The target is the chemotaxis protein CheW from Actinomycetota.

Target sequence: MVSASRRKADLTVARVGQLHIGFRLEAVQEVLMGTSITPVPLADPGCAGLINVRGEIMSVVDLAARLDVEPQPEDGKPPSQVIVRTSRGLVAVTVDRVNDVVHAPAEAHEEVQAQTAEFFSGAYALAGRLVLVLDIDRVVWGNIRDAAA

Starting antibody Fv, with the heavy and light chains each numbered sequentially: VH: EVQLQESGPSLVKPSQTLSLTCSVTGDSIDFGSWSWIRKFPGNKLEYMGYINLIGQTSYHPSLKSRISITRDTSKNQYYLQLNSVTTEDTATYYCASRRRFVWGAGTTVTVSS VL: DIVLTQSPATLSVTPGDSVSLSCRASQSVTYYLHWYQQKSHESPRLLIKYVNYLQSGIPSRFSGSGSGTDFTLSINSVETEDFGMYFCQQSFTQPSTFGGGTKLEIK

This is the structural model for those sequences.
């Protein structure tokens, strides 16, 4: 049996709390730092607000809250927003820091456990760390198991 | 509905290891983060730590040398071990779902000779 | 550690009064601020998460406001069932911390 998930990947790697999150490079439009977010008082807890990028208004998703991890902000550094293309348009995803772009070889691929496959489409063991490849549509638009509660 | 229940000894002698179990029903511990929190006499609350969805732990710095949080996803349980307890570890211990903000009923542990 | 200072320590009121409970953080916690109620012999119950998201089953007389370092829990027209302890919690940076609590008691 050959899994389609056992392939190389180009990833933008970001840190969210203790997690290393990979965004597939083809889905990333740009990375912003220090951008002001306009709060939305009645927003979903996983939505940090709105952002205006050159006239385009989009939602900002708080990825730490969405994945239920504690953010680990760095002193004196604002968080970053990764602007991602989703099936329903552009969304900004807040992360603690964007690190680098990596070219993950197929042999670094690891299967995600079934209980986490809902949120991640793959994983790569790179340089002593596990990079979890985000399933953007499921995390941004999907109904995470207790989000409706 | 999610429910959490702590179990373990109510009395532990100084220098021993405190071991508690949290049994979870109504939700799976393989997603989200799962915490231990304690309340001291005098109503001071301390967030001891948690275990996240991929099994990584985060501990209060003052406890890091003697705390361990582990889980068994097949039993839907997670555990607290606190080594080398003293009378200052006497508290009510709670397990809690971080994402659902739901706490167990709590179990009071007295550390005394 | 981020210190959360709750004030007042004790608030004595008559049912029907409206009250505000303060939680002040020693540094910004953005919107990662939550409010709990704890009655005698019970575990804490979440009232509000992320500053102002009132939880299902909590009466609408409870509301939250604030941002950054200054946060308020408001109770409009206190009822006898509201007496007890109130705690704030920040979950922005490790370690997560709690305030010292405000005791709401009958006058």
């Amino acid at each position: 049996m050959v899994s389609a998930s056992r392939r190389k990947a180009d990833l933008t790697v970001a840190r969210v709390g203790q997690l290393h999150i990979g965004f597939r490079l083809e889905a990333v439009q740009e990375v912003l730092m220090g951008t002001s977010i306009t709060p939305v008082p009645l927003a979903d807890p996983g939505c940090a607000g709105l952002i205006n990028v050159r006239g385009e208004i989009m939602s900002v998703v708080d990825l730490a809250a969405r994945l239920d991890v504690e953010p680990q902000p760095e002193d004196g550094k604002p968080p970053s927003q990764v602007i991602v293309r989703t099936s329903r348009g552009l969304v900004a995803v807040t992360v603690d820091r964007v690190n680098d772009v990596v070219h993950a070889p197929a042999e670094a691929h690891e299967e995600v456990q079934a209980q986490t496959a809902e949120f991640f489409s793959g994983a790569y063991a790179l340089a002593g760390r596990l990079v979890l490849v985000l399933d953007i549509d499921r995390v941004v638009w999907g109904n995470i198991r207790d989000a409706a509660a | 509905e999610v429910q959490l229940q702590e179990s373990g000894p109510s009395l532990v002698k100084p220098s021993q290891t405190l071991s508690l179990t949290c049994s979870v029903t109504g939700d799976s511990i393989d997603f989200g983060s799962w915490s231990w929190i304690r309340k001291f006499p005098g109503n001071k609350l301390e967030y001891m730590g948690y275990i996240n969805l991929i099994g990584q732990t985060s501990y209060h710095p003052s406890l890091k040398s003697r705390i361990s949080i582990t889980r068994d996803t097949s039993k839907n349980q997670y555990y607290l071990q606190l080594n080398s307890v003293t009378t200052e570890d006497t508290a009510t211990y709670y397990c809690a779902s971080r994402r659902r903000f739901v706490w167990g009923a709590g179990t009071t542990v007295t550390v005394s000779s | 550690d981020i210190v959360l200072t709750q004030s007042p320590a004790t608030l004595s009121v008559t049912p029907g009064d409206s009250v505000s409970l303060s939680c002040r953080a020693s540094q910004s916690v953005t919107y990662y601020l939550h409010w709990y109620q704890q009655k005698s012999h019970e575990s804490p119950r979440l009232l509000i998460k992320y500053v102002n998201y009132l939880q299902s089953g909590i009466p609408s007389r409870f509301s939250g406001s604030g941002s950054g370092t200054d946060f308020t829990l408001s109770i409009n027209s206190v009822e006898t069932e509201d007496f007890g302890m109130y705690f704030c919690q920040q979950s922005f940076t490790q370690p997560s911390t709690f305030g010292g609590g405000t005791k709401l008691e009958i006058k």

All structures and binding effects described here were computed with a model, and none was measured.

The first mutant carried heavy R98S, in CDR-H3, and its predicted effect was negative. The arginine had formed a salt bridge with target D68, hydrogen bonded to that residue's backbone and lain along the target loop from D68 to E70. Serine only grazed D68, and neighboring heavy R99 lost its salt bridge with target D146. New contacts from heavy Y47 to target E70 and from light Q94 to target Q72 did not make up the difference. This acidic loop seemed to favor a long, positively charged partner. The starting design remained the running best.

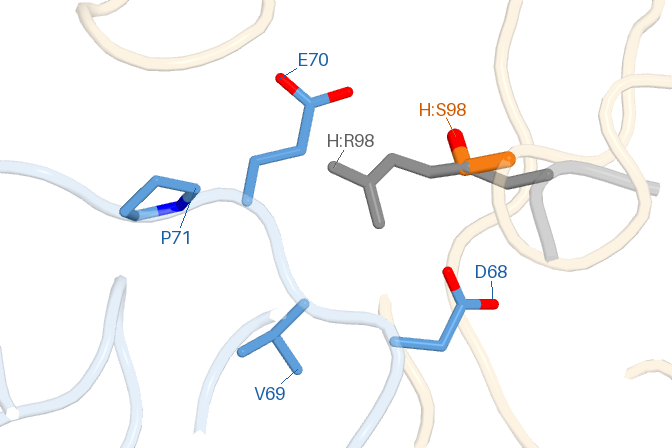
Heavy R98S beside target D68, V69, E70 and P71, with the old side chain in gray, the new one in orange and target residues in blue. In every panel, a dashed line is a polar contact in that particular model; the text goes by what most predictions agree on, which may be fewer bonds.

Light Y32G, in CDR-L1, was predicted to diminish binding sharply and was dropped. The tyrosine had done two jobs, hydrogen bonding to D62 on a target strand and resting against target P71. Glycine can do neither, and it also makes the backbone more flexible. The mutant could not be placed on the target with confidence, so its contacts were unknown, but the size of the loss suggested that this tyrosine anchored the light chain.

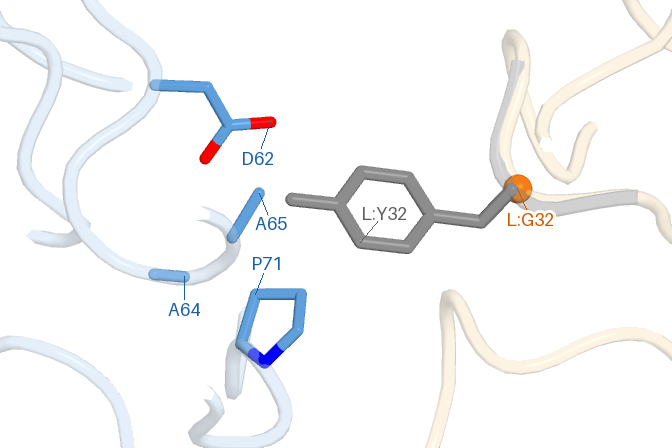
Light Y32G, laid onto the earlier design's pose, near target D62, A64, A65 and P71.

Heavy N52R and light S91N were tried together, and the pair was far inferior by the score. Both original residues had made only marginal contact, heavy N52 in CDR-H2 with target Q18 and L19, and light S91 in CDR-L3 with target E70 and P71. No reliable complex was obtained for the mutant. Either larger side chain might have crowded the interface, and this result alone could not say which mattered. Neither substitution was kept.

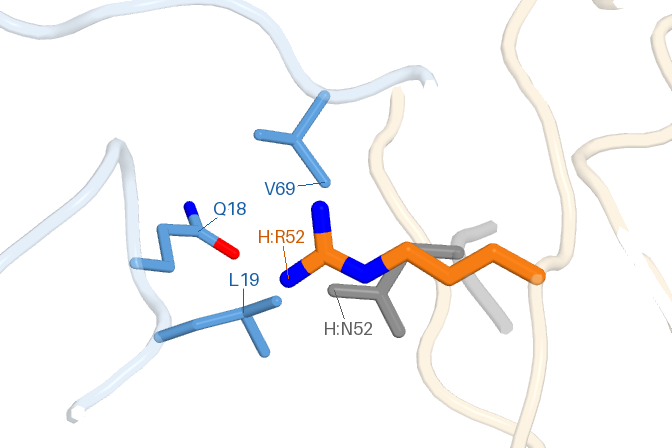
Heavy N52R, one of the mutant's two substitutions, near target Q18, L19 and V69.

The predicted effect of light Y53M, in CDR-L2, was positive. Tyrosine had rested on target A43 and P45, whereas methionine lay against A43 and D44 of the same loop. Around it, light K49 gained a salt bridge with target D44, light Y31 moved its packing from target A48 to P45, and light S96 picked up a backbone hydrogen bond to target E70. A slimmer, flexible hydrophobic side chain may have let this loop settle more comfortably against the light chain. The mutant became the running best.

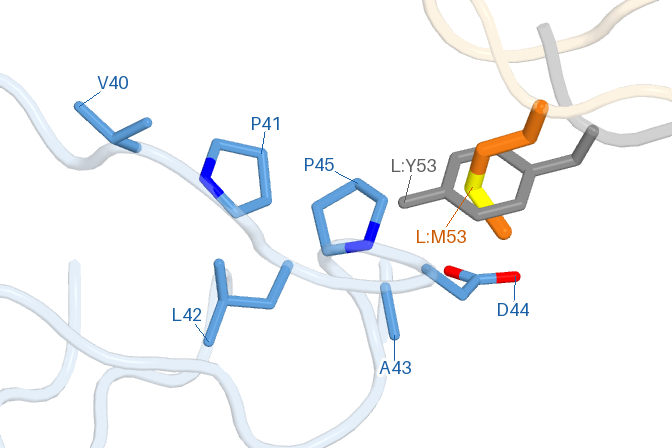
Light Y53M beside the target stretch from V40 to P45.

Light F92Y, in CDR-L3, was predicted to boost binding further and was carried forward. The ring sat against target P71 and P73 both before and after, a familiar pairing in which an aromatic face covers proline rings. The added hydroxyl found no hydrogen bond on the target. Elsewhere, heavy F31 gained contact with target L67, and the bond between light S96 and target E70 disappeared. These small shifts did not clearly explain the improvement.

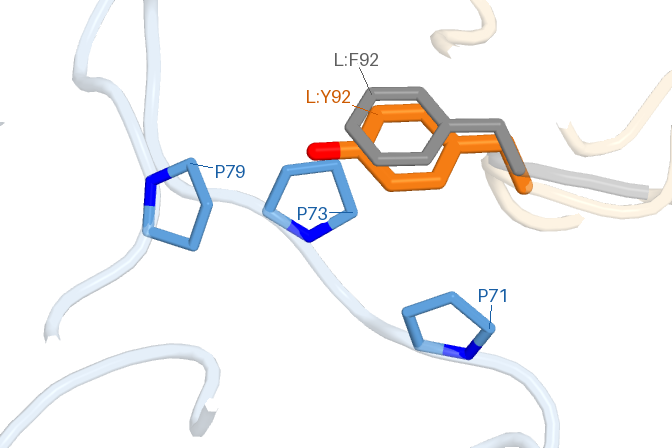
Light F92Y with target P71, P73 and P79.

Combining heavy R98K with the framework substitution light K49H left predicted binding essentially unchanged. Lysine kept the positive charge at heavy 98 but formed its salt bridge with target E70 instead of D68. Histidine at light 49 gave up the salt bridge with target D44 and only brushed P45. Heavy S33 gained contact with target D68 and heavy Y50 bonded to the backbone of target E70, while heavy F31 lost target L67. The acidic loop appeared to accept either basic residue, although opposing effects of the two substitutions could have cancelled. The running best stayed as it was.

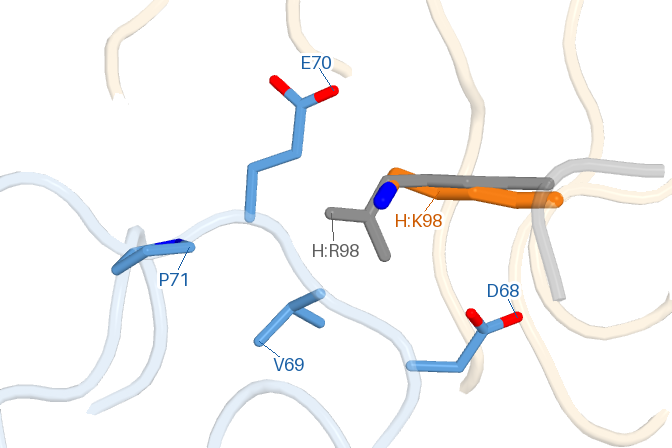
Heavy R98K, from the mutant that also carried light K49H, beside target D68, V69, E70 and P71.

Heavy N52Y had a strongly negative predicted effect and was not retained. Where asparagine had scarcely reached target Q18 and L19, tyrosine pressed against L19, L67 and V69 and hydrogen bonded to the backbone of L67. Its neighbors, however, lost their hold: heavy F31 on target L67, heavy I54 on target L19, and heavy T57 on target Q18, to which it had made a backbone hydrogen bond. The ring probably took up room that they needed. A residue that touches little is not necessarily sitting beside useful empty space.

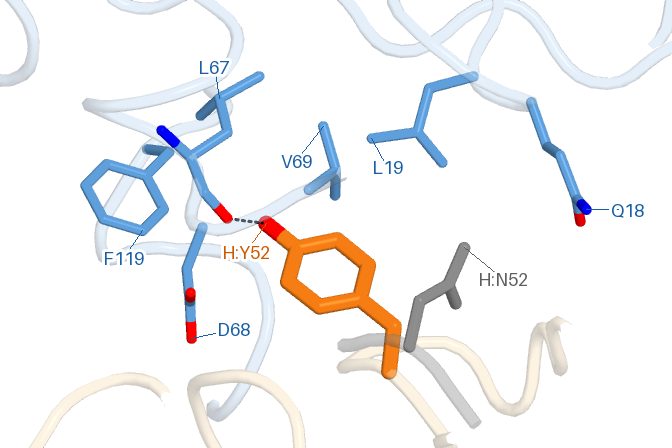
Heavy N52Y among target Q18, L19, L67, D68, V69 and F119.

With light Y32F, the design was far inferior by the score, and the tyrosine stayed. It had been packing against target D62 and P71 while hydrogen bonding to D62. Phenylalanine preserved the ring and removed only the hydroxyl, yet, as with glycine, the model found no dependable binding position. The simplest inference was that the bond to D62 was critical. A carboxylate covered by a ring with no donor to satisfy it is generally costly.

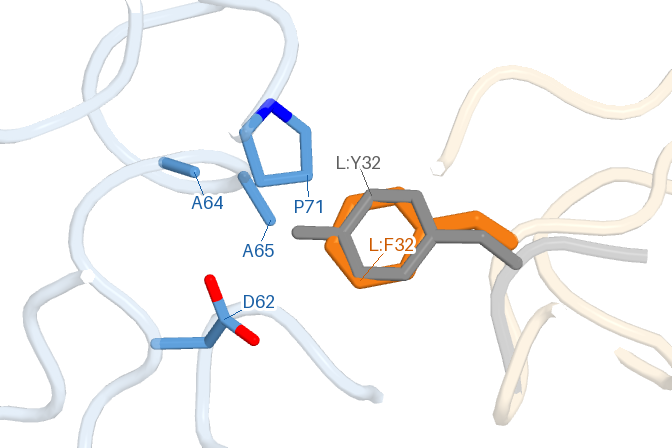
Light Y32F near target D62, A64, A65 and P71.

Light S91G was predicted to be about neutral. Serine and glycine both lay at the fringe of target E70 and P71, and the only new contact was elsewhere, a hydrogen bond from heavy R100 to the backbone of target D146. The serine hydroxyl apparently contributed little, in contrast to that of light Y32. The running best kept its serine.

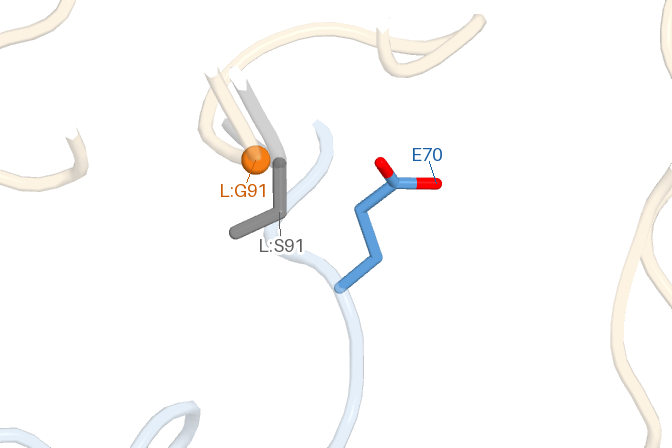
Light S91G near target E70.

Heavy R98A was predicted to diminish binding and was set aside. Alanine hardly reached target D68, so the arginine's salt bridge there and its packing along D68 and E70 were lost. Heavy D27 gained a salt bridge with target R145, heavy Y47 a hydrogen bond to target E70, and heavy Q56 one to the backbone of target Q18, but these did not compensate. Both short, neutral residues had now fared poorly here, while the lysine-containing mutant had held level, which pointed to a need for reach and positive charge.

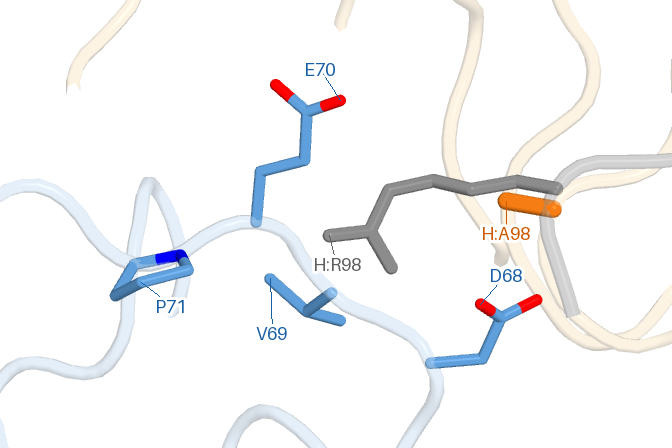
Heavy R98A beside target D68, V69, E70 and P71.

For light Y92Q, the predicted effect was negative and large. Glutamine gave up the tyrosine's packing on target P71 and P73 and made only glancing contact with E70 and P71. A flexible amide offers no broad, flat surface for prolines to lie against. Since phenylalanine had made the same contacts as tyrosine, the aromatic ring was probably the main requirement. Tyrosine remained in the running best.

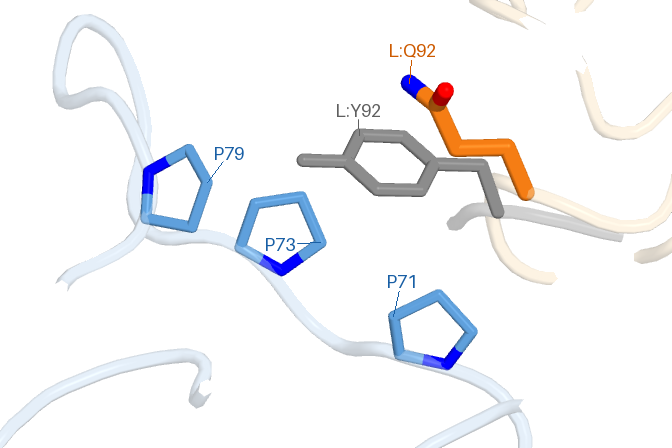
Light Y92Q with target P71, P73 and P79.

The mutant carrying light Y31D and light S96F was predicted to bind much more weakly, and neither substitution was kept. Light Y31, in CDR-L1, had covered target P45 and hydrogen bonded to target D62, while light S96, in CDR-L3, had only skimmed target E70. The mutant's placement was too uncertain to yield contacts. Aspartate would remove the ring and bring a negative charge toward D62, and phenylalanine would add bulk near the acidic loop. Either could account for the loss, and they were not tested separately.

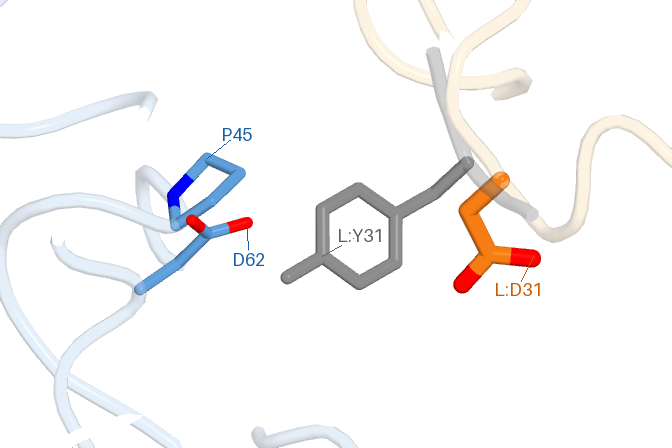
Light Y31D, laid onto the earlier design's pose, near target P45 and D62.

Light S91N, this time alone, made no appreciable difference by the score and was not adopted. Asparagine stayed at the edge of target E70 and P71, as serine and glycine had. This suggested that the earlier large loss with heavy N52R and light S91N came mainly from the arginine, although the background had since changed. That reading also agreed with heavy N52Y, the other large residue tried at that position.

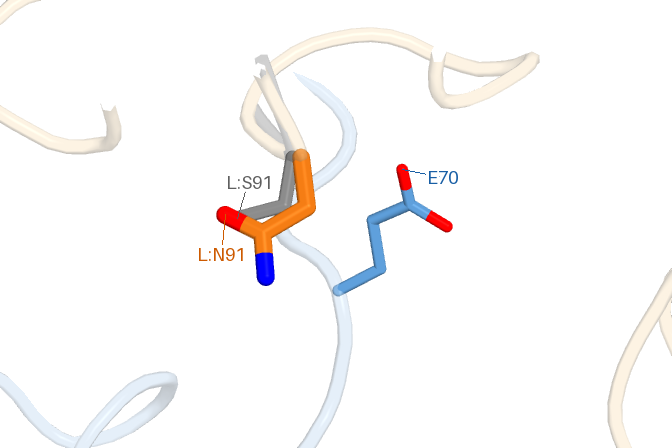
Light S91N near target E70.

Heavy Q56W, in CDR-H2, proved inferior by the score, so glutamine was retained. The glutamine had lain against target Q18. Tryptophan kept that contact and extended to target L19 and L130, with no losses seen elsewhere. The contacts therefore did not explain the result, but they showed that covering more hydrophobic surface need not improve a prediction.

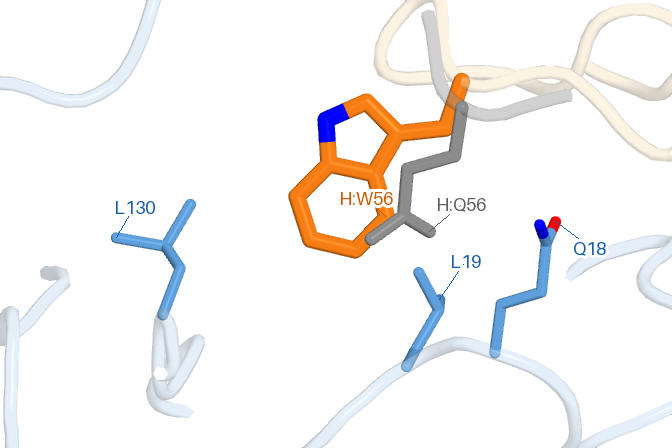
Heavy Q56W with target Q18, L19 and L130.

Together, heavy Y50V and light Q94T were predicted to boost binding. Both positions faced target E70, the first from CDR-H2 and the second from CDR-L3. Valine preserved the tyrosine's packing on E70 with much less bulk, and threonine hydrogen bonded to E70 where glutamine had merely rested against it. Heavy S33 also gained contact with target D68, and heavy Q56 bonded to the backbone of target Q18. Smaller side chains may have let the acidic loop sit more snugly between the chains, though neither substitution could be credited alone. Both entered the running best.

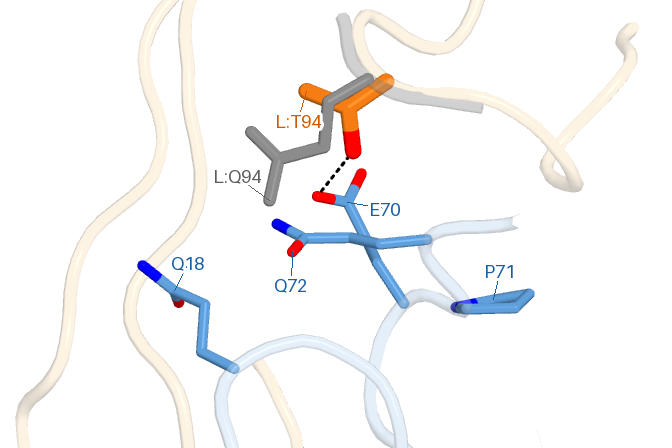
Light Q94T, from the mutant that also carried heavy Y50V, with target Q18, E70, P71 and Q72.

Light Y50V, in CDR-L2, had a negative predicted effect and was left out. The tyrosine had covered target P45, whereas valine made no consistent contact with the target. Light Y31 also lost P45, light K49 lost its salt bridge with target D44, and heavy V50 lost target E70, against a new contact between light T93 and target P73. The ring probably helped hold the target loop where neighboring residues could reach it.

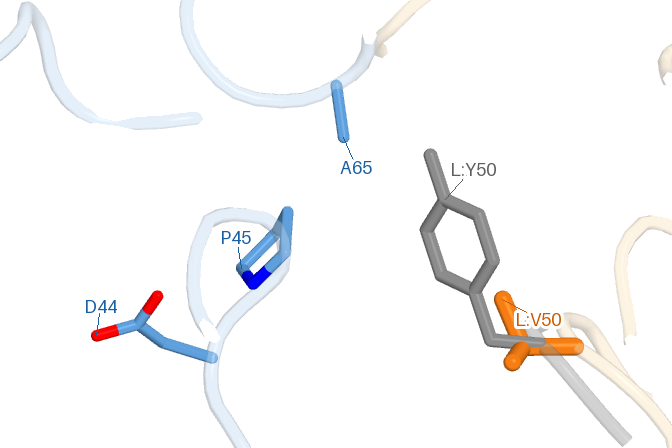
Light Y50V near target D44, P45 and A65.

The best design overall carried heavy Y50V with light Y53M, F92Y and Q94T. It was far superior to the start by the score, and its interface was modelled with confidence.

Final design: VH: EVQLQESGPSLVKPSQTLSLTCSVTGDSIDFGSWSWIRKFPGNKLEYMGVINLIGQTSYHPSLKSRISITRDTSKNQYYLQLNSVTTEDTATYYCASRRRFVWGAGTTVTVSS VL: DIVLTQSPATLSVTPGDSVSLSCRASQSVTYYLHWYQQKSHESPRLLIKYVNMLQSGIPSRFSGSGSGTDFTLSINSVETEDFGMYFCQQSYTTPSTFGGGTKLEIK

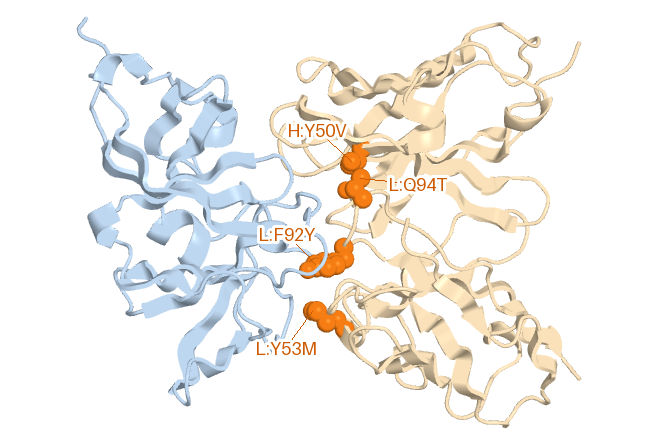
The whole final complex, with the target in pale blue, the binder in pale orange and the side chains that differ from the start as orange spheres.

On this target, the predictions favor a binder that grips the loop from D68 to P73 with both chains. Target D68 and E70 call for a long basic residue at heavy 98, supported by hydrogen bonds from heavy S33 and R99 to D68. The compact pair of heavy V50 and light T94 suits target E70, and target P71 and P73 want an aromatic ring at light 92, preferably tyrosine. Target D62 favors a tyrosine hydroxyl at light 32, with light Y31 as a second donor. The loop from target A43 to P45 is best met by a ring at light 50 and methionine at light 53. Heavy F31 and I54 cover hydrophobic target residues including L19, L67, F119, L132 and I144, and heavy D30 pairs with target R145, but these positions were never varied.

The predictions argue against short, neutral residues at heavy 98, large ones at heavy 52, tryptophan at heavy 56, and combining light Y31D with S96F. They also disfavor removing the hydroxyl at light 32 or the rings at light 50 and 92. Light 91 tolerated glycine and asparagine, but neither offered a predicted gain.